User: The target is a BON domain-containing protein from Hyphomicrobiales.

Target sequence: MADVNEVERALADAIEKRMLEGAGKLSGVKTVDGVVQVTFLGVTDDAHVFDTLSGALLDLRILLEVQPDLDVKIRRK

Starting nanobody, numbered sequentially: QVQLVESGGGLVQAGDSLRVSCAGSGFISSIFAMGWFRQAPGKEREFVASILVPGLTDYADSVRGRFTISRDNAESMMYLQMNSLKPEDTAVYYCAARESFRARVTSEGDYDYWGQGTQVTVSS

Expert: All structures and effects on binding here are computed estimates, untested by experiment.

User: The nanobody's A103, in CDR3, only grazes target L64, P68 and L70. What does A103D do?

Expert: The mutant ranks lower than the starting design, and it has no reliable docked position. A charged carboxylate is probably a poor match for these nonpolar neighbours.

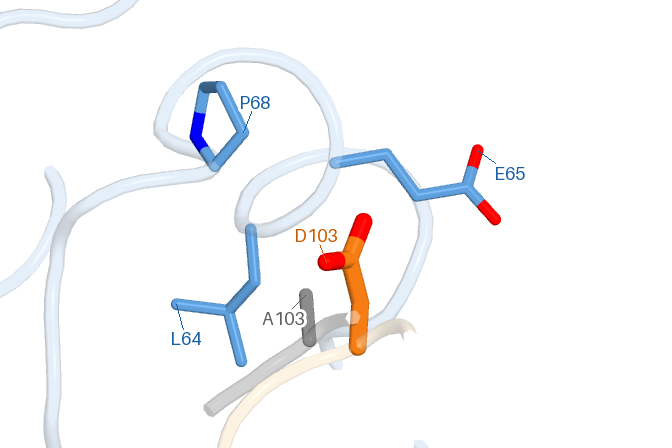
A103D beside target L64, E65 and P68, with the old side chain gray, the new one orange and target residues blue. Only one of the repeated predictions is pictured each time, with dashes for its possible hydrogen bonds; a bond that most other predictions lack is treated as absent in the text.

User: S100, also in CDR3, rests against target K73. How about S100R?

Expert: That is a predicted loss, with the placement left uncertain. Arginine may be too long for the site, and it would bring positive charge near the target's lysine. The starting design stays.

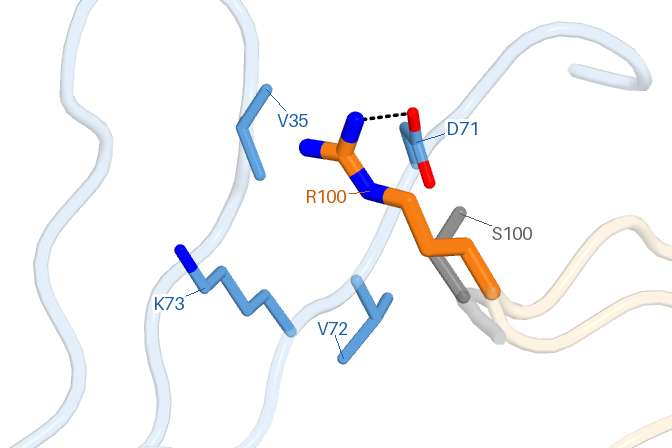
S100R with target D71, V72 and K73.

User: In CDR1, S29 brushes target F50, while F32 lies against target F50, L53, L57 and I74. What about S29L/F32L?

Expert: This mutant is expected to be a stronger binder and becomes the current lead. L29 now packs against target F50, while L32 keeps only its F50 contact. The pair may fit better around that aromatic ring, but neither edit can be credited separately.

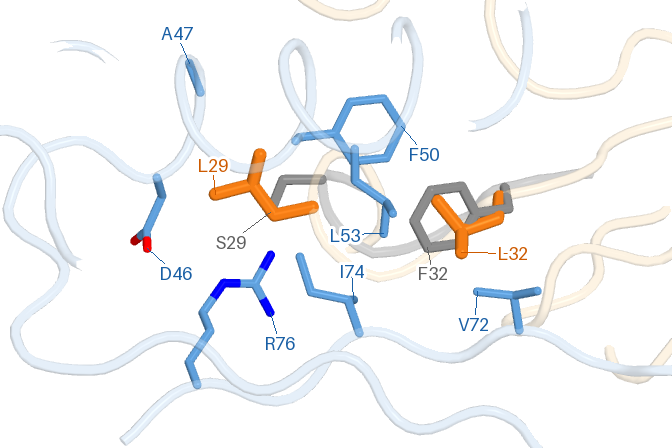
S29L/F32L with target F50, L53, I74 and R76.

User: With L29 sitting on target F50, what happens with L29G?

Expert: The modelled interaction gets stronger, so the current lead now carries G29 and L32. Glycine hardly reaches target F50 and R76, but the nanobody's S30 gains a hydrogen bond to R76 and its N73 settles against F50. Removing the side chain may give the loop room and flexibility to make better contacts nearby.

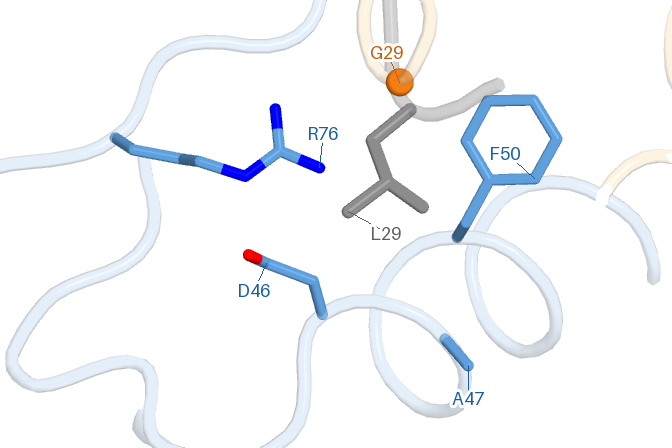
L29G with target F50 and R76.

User: L32 now touches target F50 and L53, and V53 in CDR2 touches target F50 and S54. And L32F/V53G?

Expert: A large predicted loss, with no dependable binding position. Glycine strips away the valine's nonpolar surface, which could matter at target F50, though the edit at 32 may share the blame.

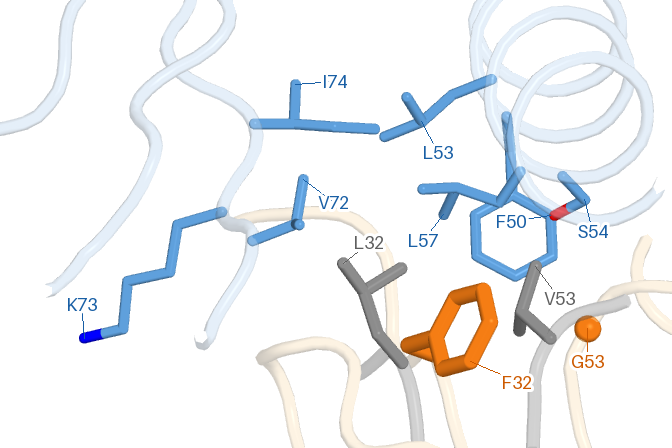
L32F/V53G with target F50, L53 and S54.

User: What if the leucine on target F50 and L53 changes alone, as L32Y?

Expert: It ranks below the current lead. Tyrosine keeps those contacts and reaches target I74, and the G29 backbone gains a hydrogen bond to target R76, but S30 loses its own. The larger ring may shift CDR1, so touching more of the target need not mean fitting better.

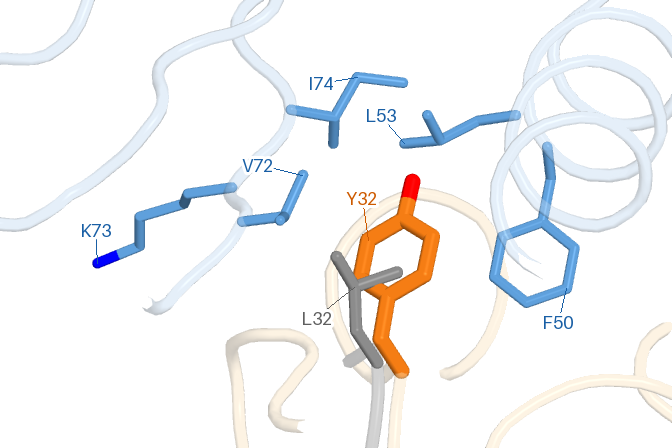
L32Y with target F50, L53 and I74.

User: How does L32F/V53F fare, replacing both aliphatic residues that meet target F50?

Expert: It is expected to be a weaker binder. F32 spreads over target F50, L53, L57 and I74, and R102 gains a salt bridge to target D69. However, F53 touches only target S54, and the nanobody loses both the S30 bond to R76 and the N73 contact with F50. Together, the rings may crowd this patch.

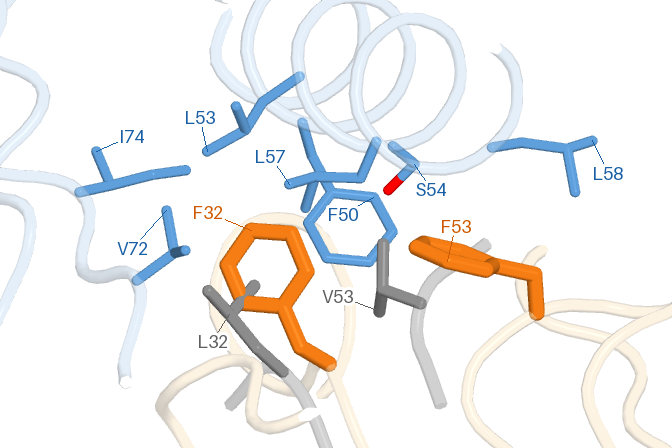
L32F/V53F with target F50, L53, S54 and L57.

User: P54 in CDR2 leans on target L58, and R102 in CDR3 forms a salt bridge with target D71. What about P54T/R102P?

Expert: The mutant ranks far lower and cannot be placed with confidence. Proline at 102 removes the charge and constrains the backbone, a plausible cause, but the threonine's contribution is unknown.

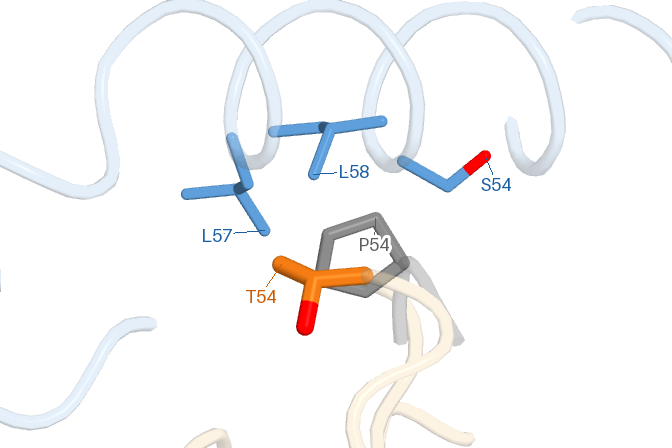
P54T, from P54T/R102P, with target S54, L57 and L58.

User: And P54G, changing only the proline against target L58?

Expert: The modelled interaction gets weaker. Glycine makes just glancing contact with target S54 and L58, suggesting that this position needs a side chain to cover the helix surface.

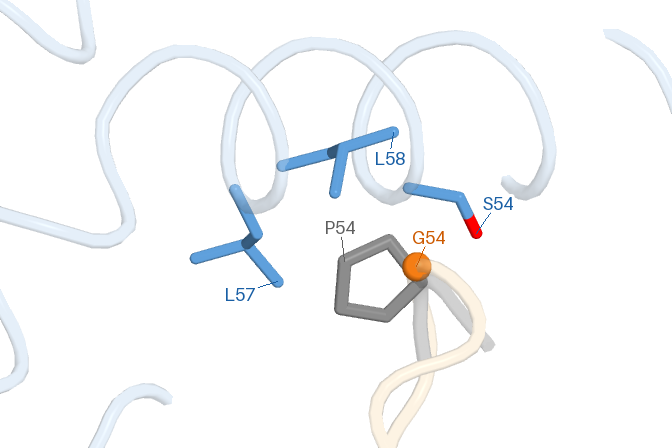
P54G with target S54, L57 and L58.

User: G55 in CDR2 has no consistent target contact, while S100 lies against target D71 and K73 in the current lead. What does G55K/S100K do?

Expert: It is predicted to be very harmful, leaving no well-defined complex. Lysine at 100 could pose the same size and charge problems as arginine, though losing the flexible G55 might also disturb CDR2.

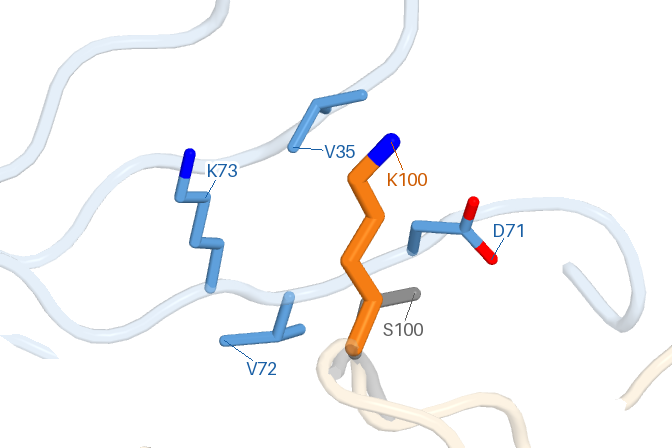
S100K, from G55K/S100K, with target D71, V72 and K73.

User: What about R102S, at the salt bridge to target D71?

Expert: The mutant is expected to be a much weaker binder, and its docking is uncertain. Serine is short and neutral, so this single edit suggests that the charge pairing is an important anchor.

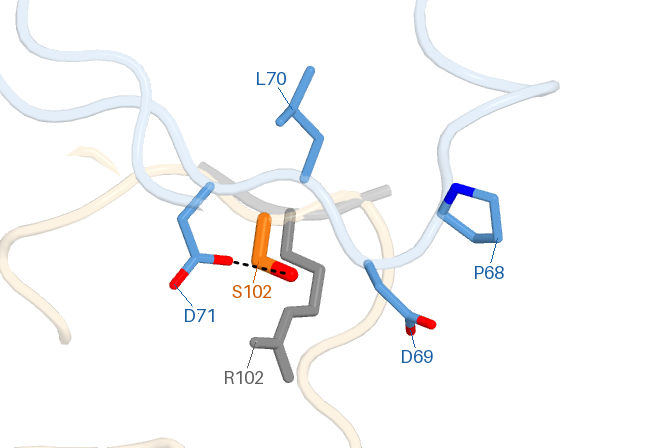
R102S with target D69, L70 and D71.

User: How does S100Y do beside target D71 and K73?

Expert: It ranks far below the current lead, with no trustworthy placement. Since both neutral tyrosine and charged arginine fare poorly, size is the likelier shared problem. Serine may let CDR3 lie close to the target strand.

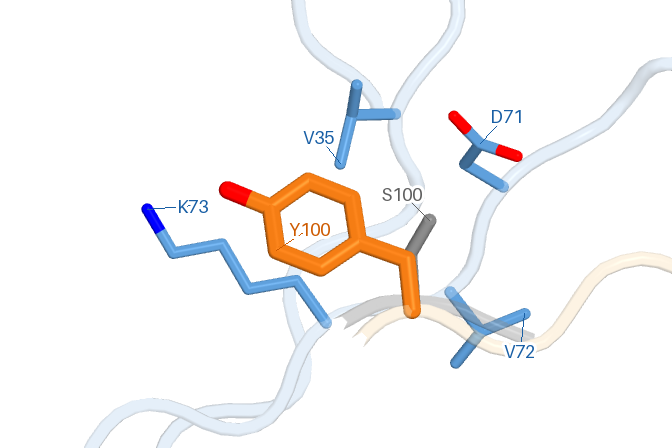
S100Y with target D71, V72 and K73.

User: In the current lead, A103 rests on target E65. What happens with A103G?

Expert: The predicted loss is large, and the binding position is unresolved. Alanine's methyl group may supply close packing or restrain the loop. Glycine offers neither, and aspartate adds charge to what seems a site for something small and nonpolar.

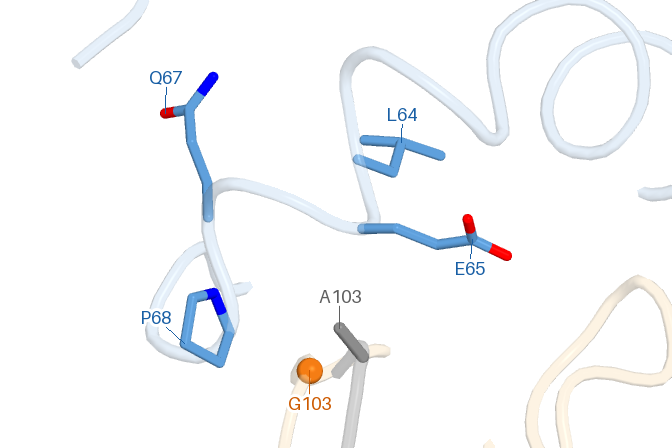
A103G with target L64, E65 and P68.

User: F27 in CDR1 makes no steady contact, and S100 adjoins target D71 and K73. What about F27A/S100Y?

Expert: The modelled interaction gets much weaker, without a credible docked arrangement. S100Y already does this alone, so the result says little about F27A beyond its failure to rescue the tyrosine.

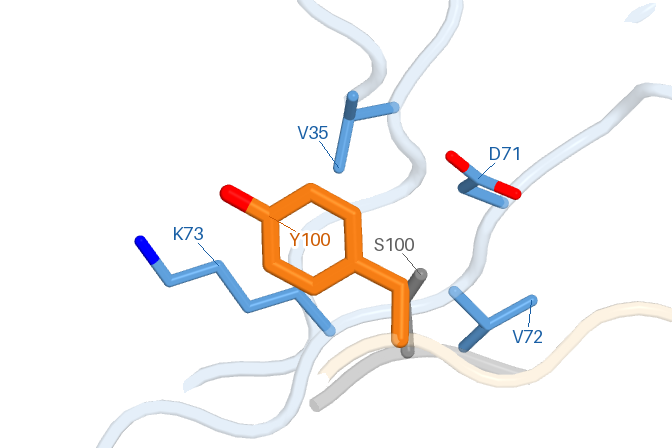
S100Y, from F27A/S100Y, with target D71, V72 and K73.

User: L32 contacts target F50 and L53, and L56 in CDR2 contacts target L58 and R61. How about L32D/L56D?

Expert: This mutant ranks far lower, and where it would sit is unclear. Burying carboxylates against nonpolar residues costs them their surrounding water, which probably outweighs any attraction to target R61. The two edits' shares cannot be separated.

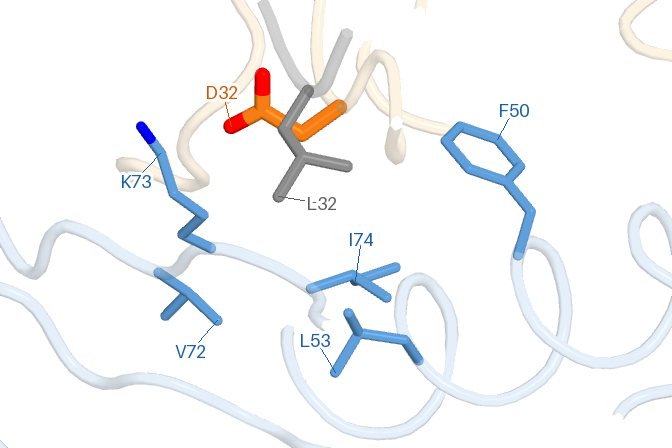
L32D, from L32D/L56D, with target F50, L53 and I74.

User: What does R102W do to the residue paired with target D71?

Expert: It is predicted to be very harmful, and no reliable complex emerges. Tryptophan is large but uncharged. Taken with serine, it suggests that bulk cannot substitute for arginine's positive charge.

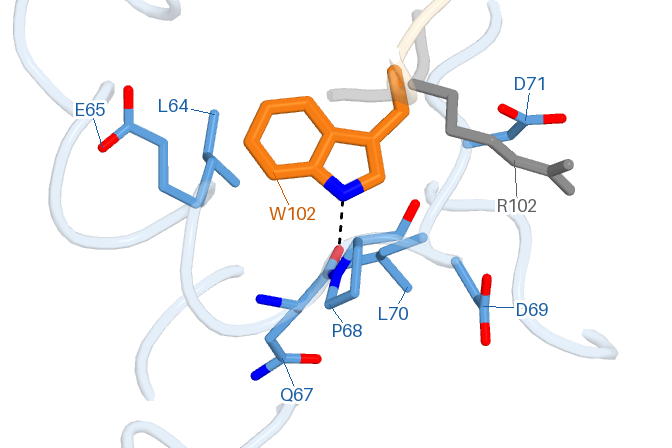
R102W with target P68, D69, L70 and D71.

User: V53 sits against target F50 and S54. And V53L?

Expert: Expect a much weaker binder, with an uncertain position on the target. The chemistry hardly changes, so shape is the likely issue: valine is shorter and branches nearer the backbone. That would fit the losses with glycine and phenylalanine here, although each comes with another edit.

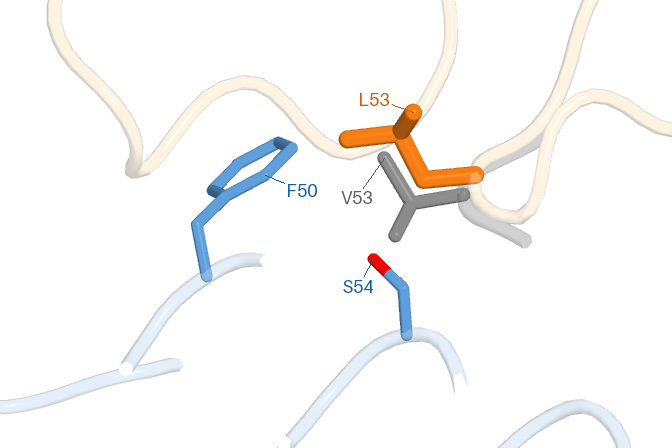
V53L with target F50 and S54.

User: What about P54Y, at the proline touching target L58?

Expert: It brings a large predicted gain and becomes the current lead. Y54 packs against both target L57 and L58, and the G29 backbone gains a hydrogen bond to target R76. The ring probably covers the leucines better than proline or glycine can. The gain comes despite the nanobody's L56, N73 and S100 losing contact with target R61, F50 and D71, respectively.

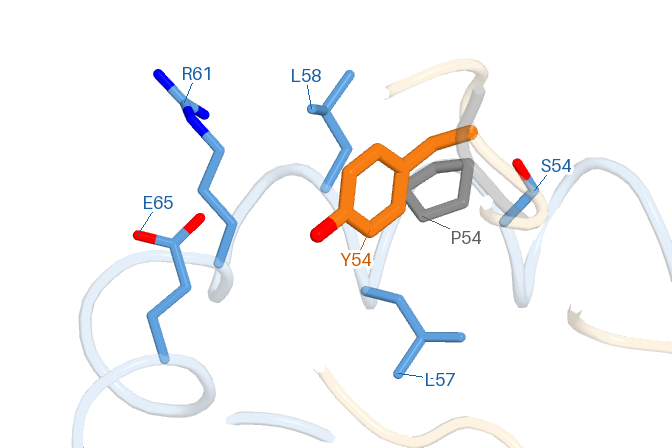
P54Y with target S54, L57 and L58.

User: Y54 now covers target L57 and L58, and A103 touches target E65. How does Y54R/A103G fare?

Expert: It ranks far lower, with no dependable placement, so Y54 and A103 stay. Arginine seems ill suited to the leucines, but A103G alone is already a large predicted loss, so the effect of Y54R is not isolated.

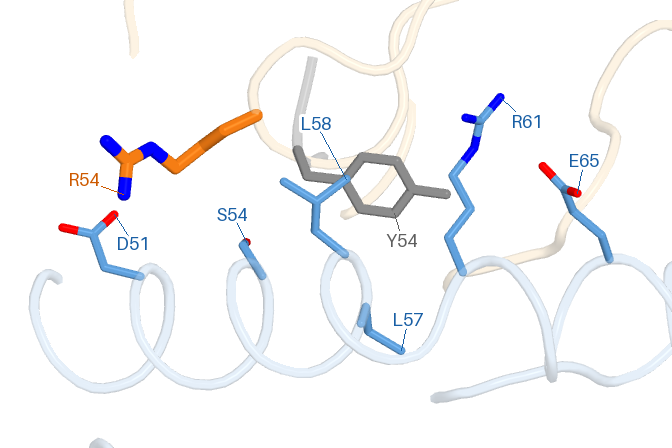
Y54R, from Y54R/A103G, with target L57, L58 and R61.

User: Which design is best overall?

Expert: The one carrying S29G/F32L/P54Y, which ranks far higher than the start and has a confidently predicted interface.

Its sequence: QVQLVESGGGLVQAGDSLRVSCAGSGFIGSILAMGWFRQAPGKEREFVASILVYGLTDYADSVRGRFTISRDNAESMMYLQMNSLKPEDTAVYYCAARESFRARVTSEGDYDYWGQGTQVTVSS

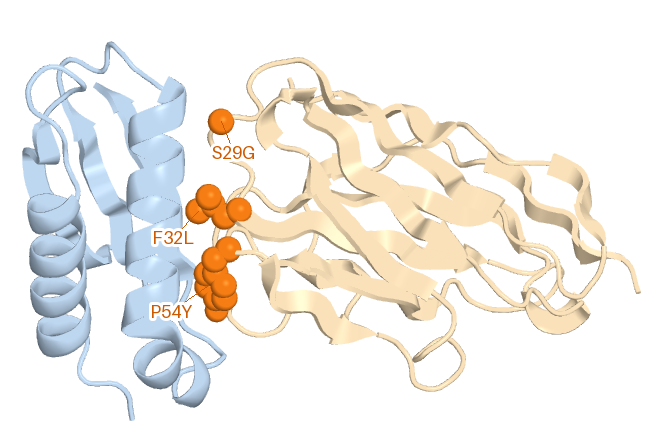
The whole final complex, with the target pale blue, the nanobody pale orange and side chains differing from the start as orange spheres.

User: What does this target want from a binder?

Expert: The predictions favor well-fitted nonpolar side chains on its helical face: leucine at nanobody position 32 against target F50 and L53, valine at 53 against F50 and S54, and tyrosine at 54 across L57 and L58. Glycine is favored over leucine at 29, where the backbone joins S30 in hydrogen bonding to target R76, while F27 packs against that arginine.

In CDR3, they favor arginine at 102, which forms a salt bridge to target D71, as does R98. F101 packs against target L57, L64 and V72 and makes a backbone hydrogen bond with V72, though neither R98 nor F101 is varied here. Small residues suit the flanks, with serine at 100 beside target K73 and alanine at 103 beside E65.

The predictions argue against bulk at 100, an uncharged residue at 102, glycine at 54 or 103, aspartate at 103, tyrosine at 32 and even the modest step to leucine at 53. Acidic side chains facing the nonpolar helical surface are probably best avoided too.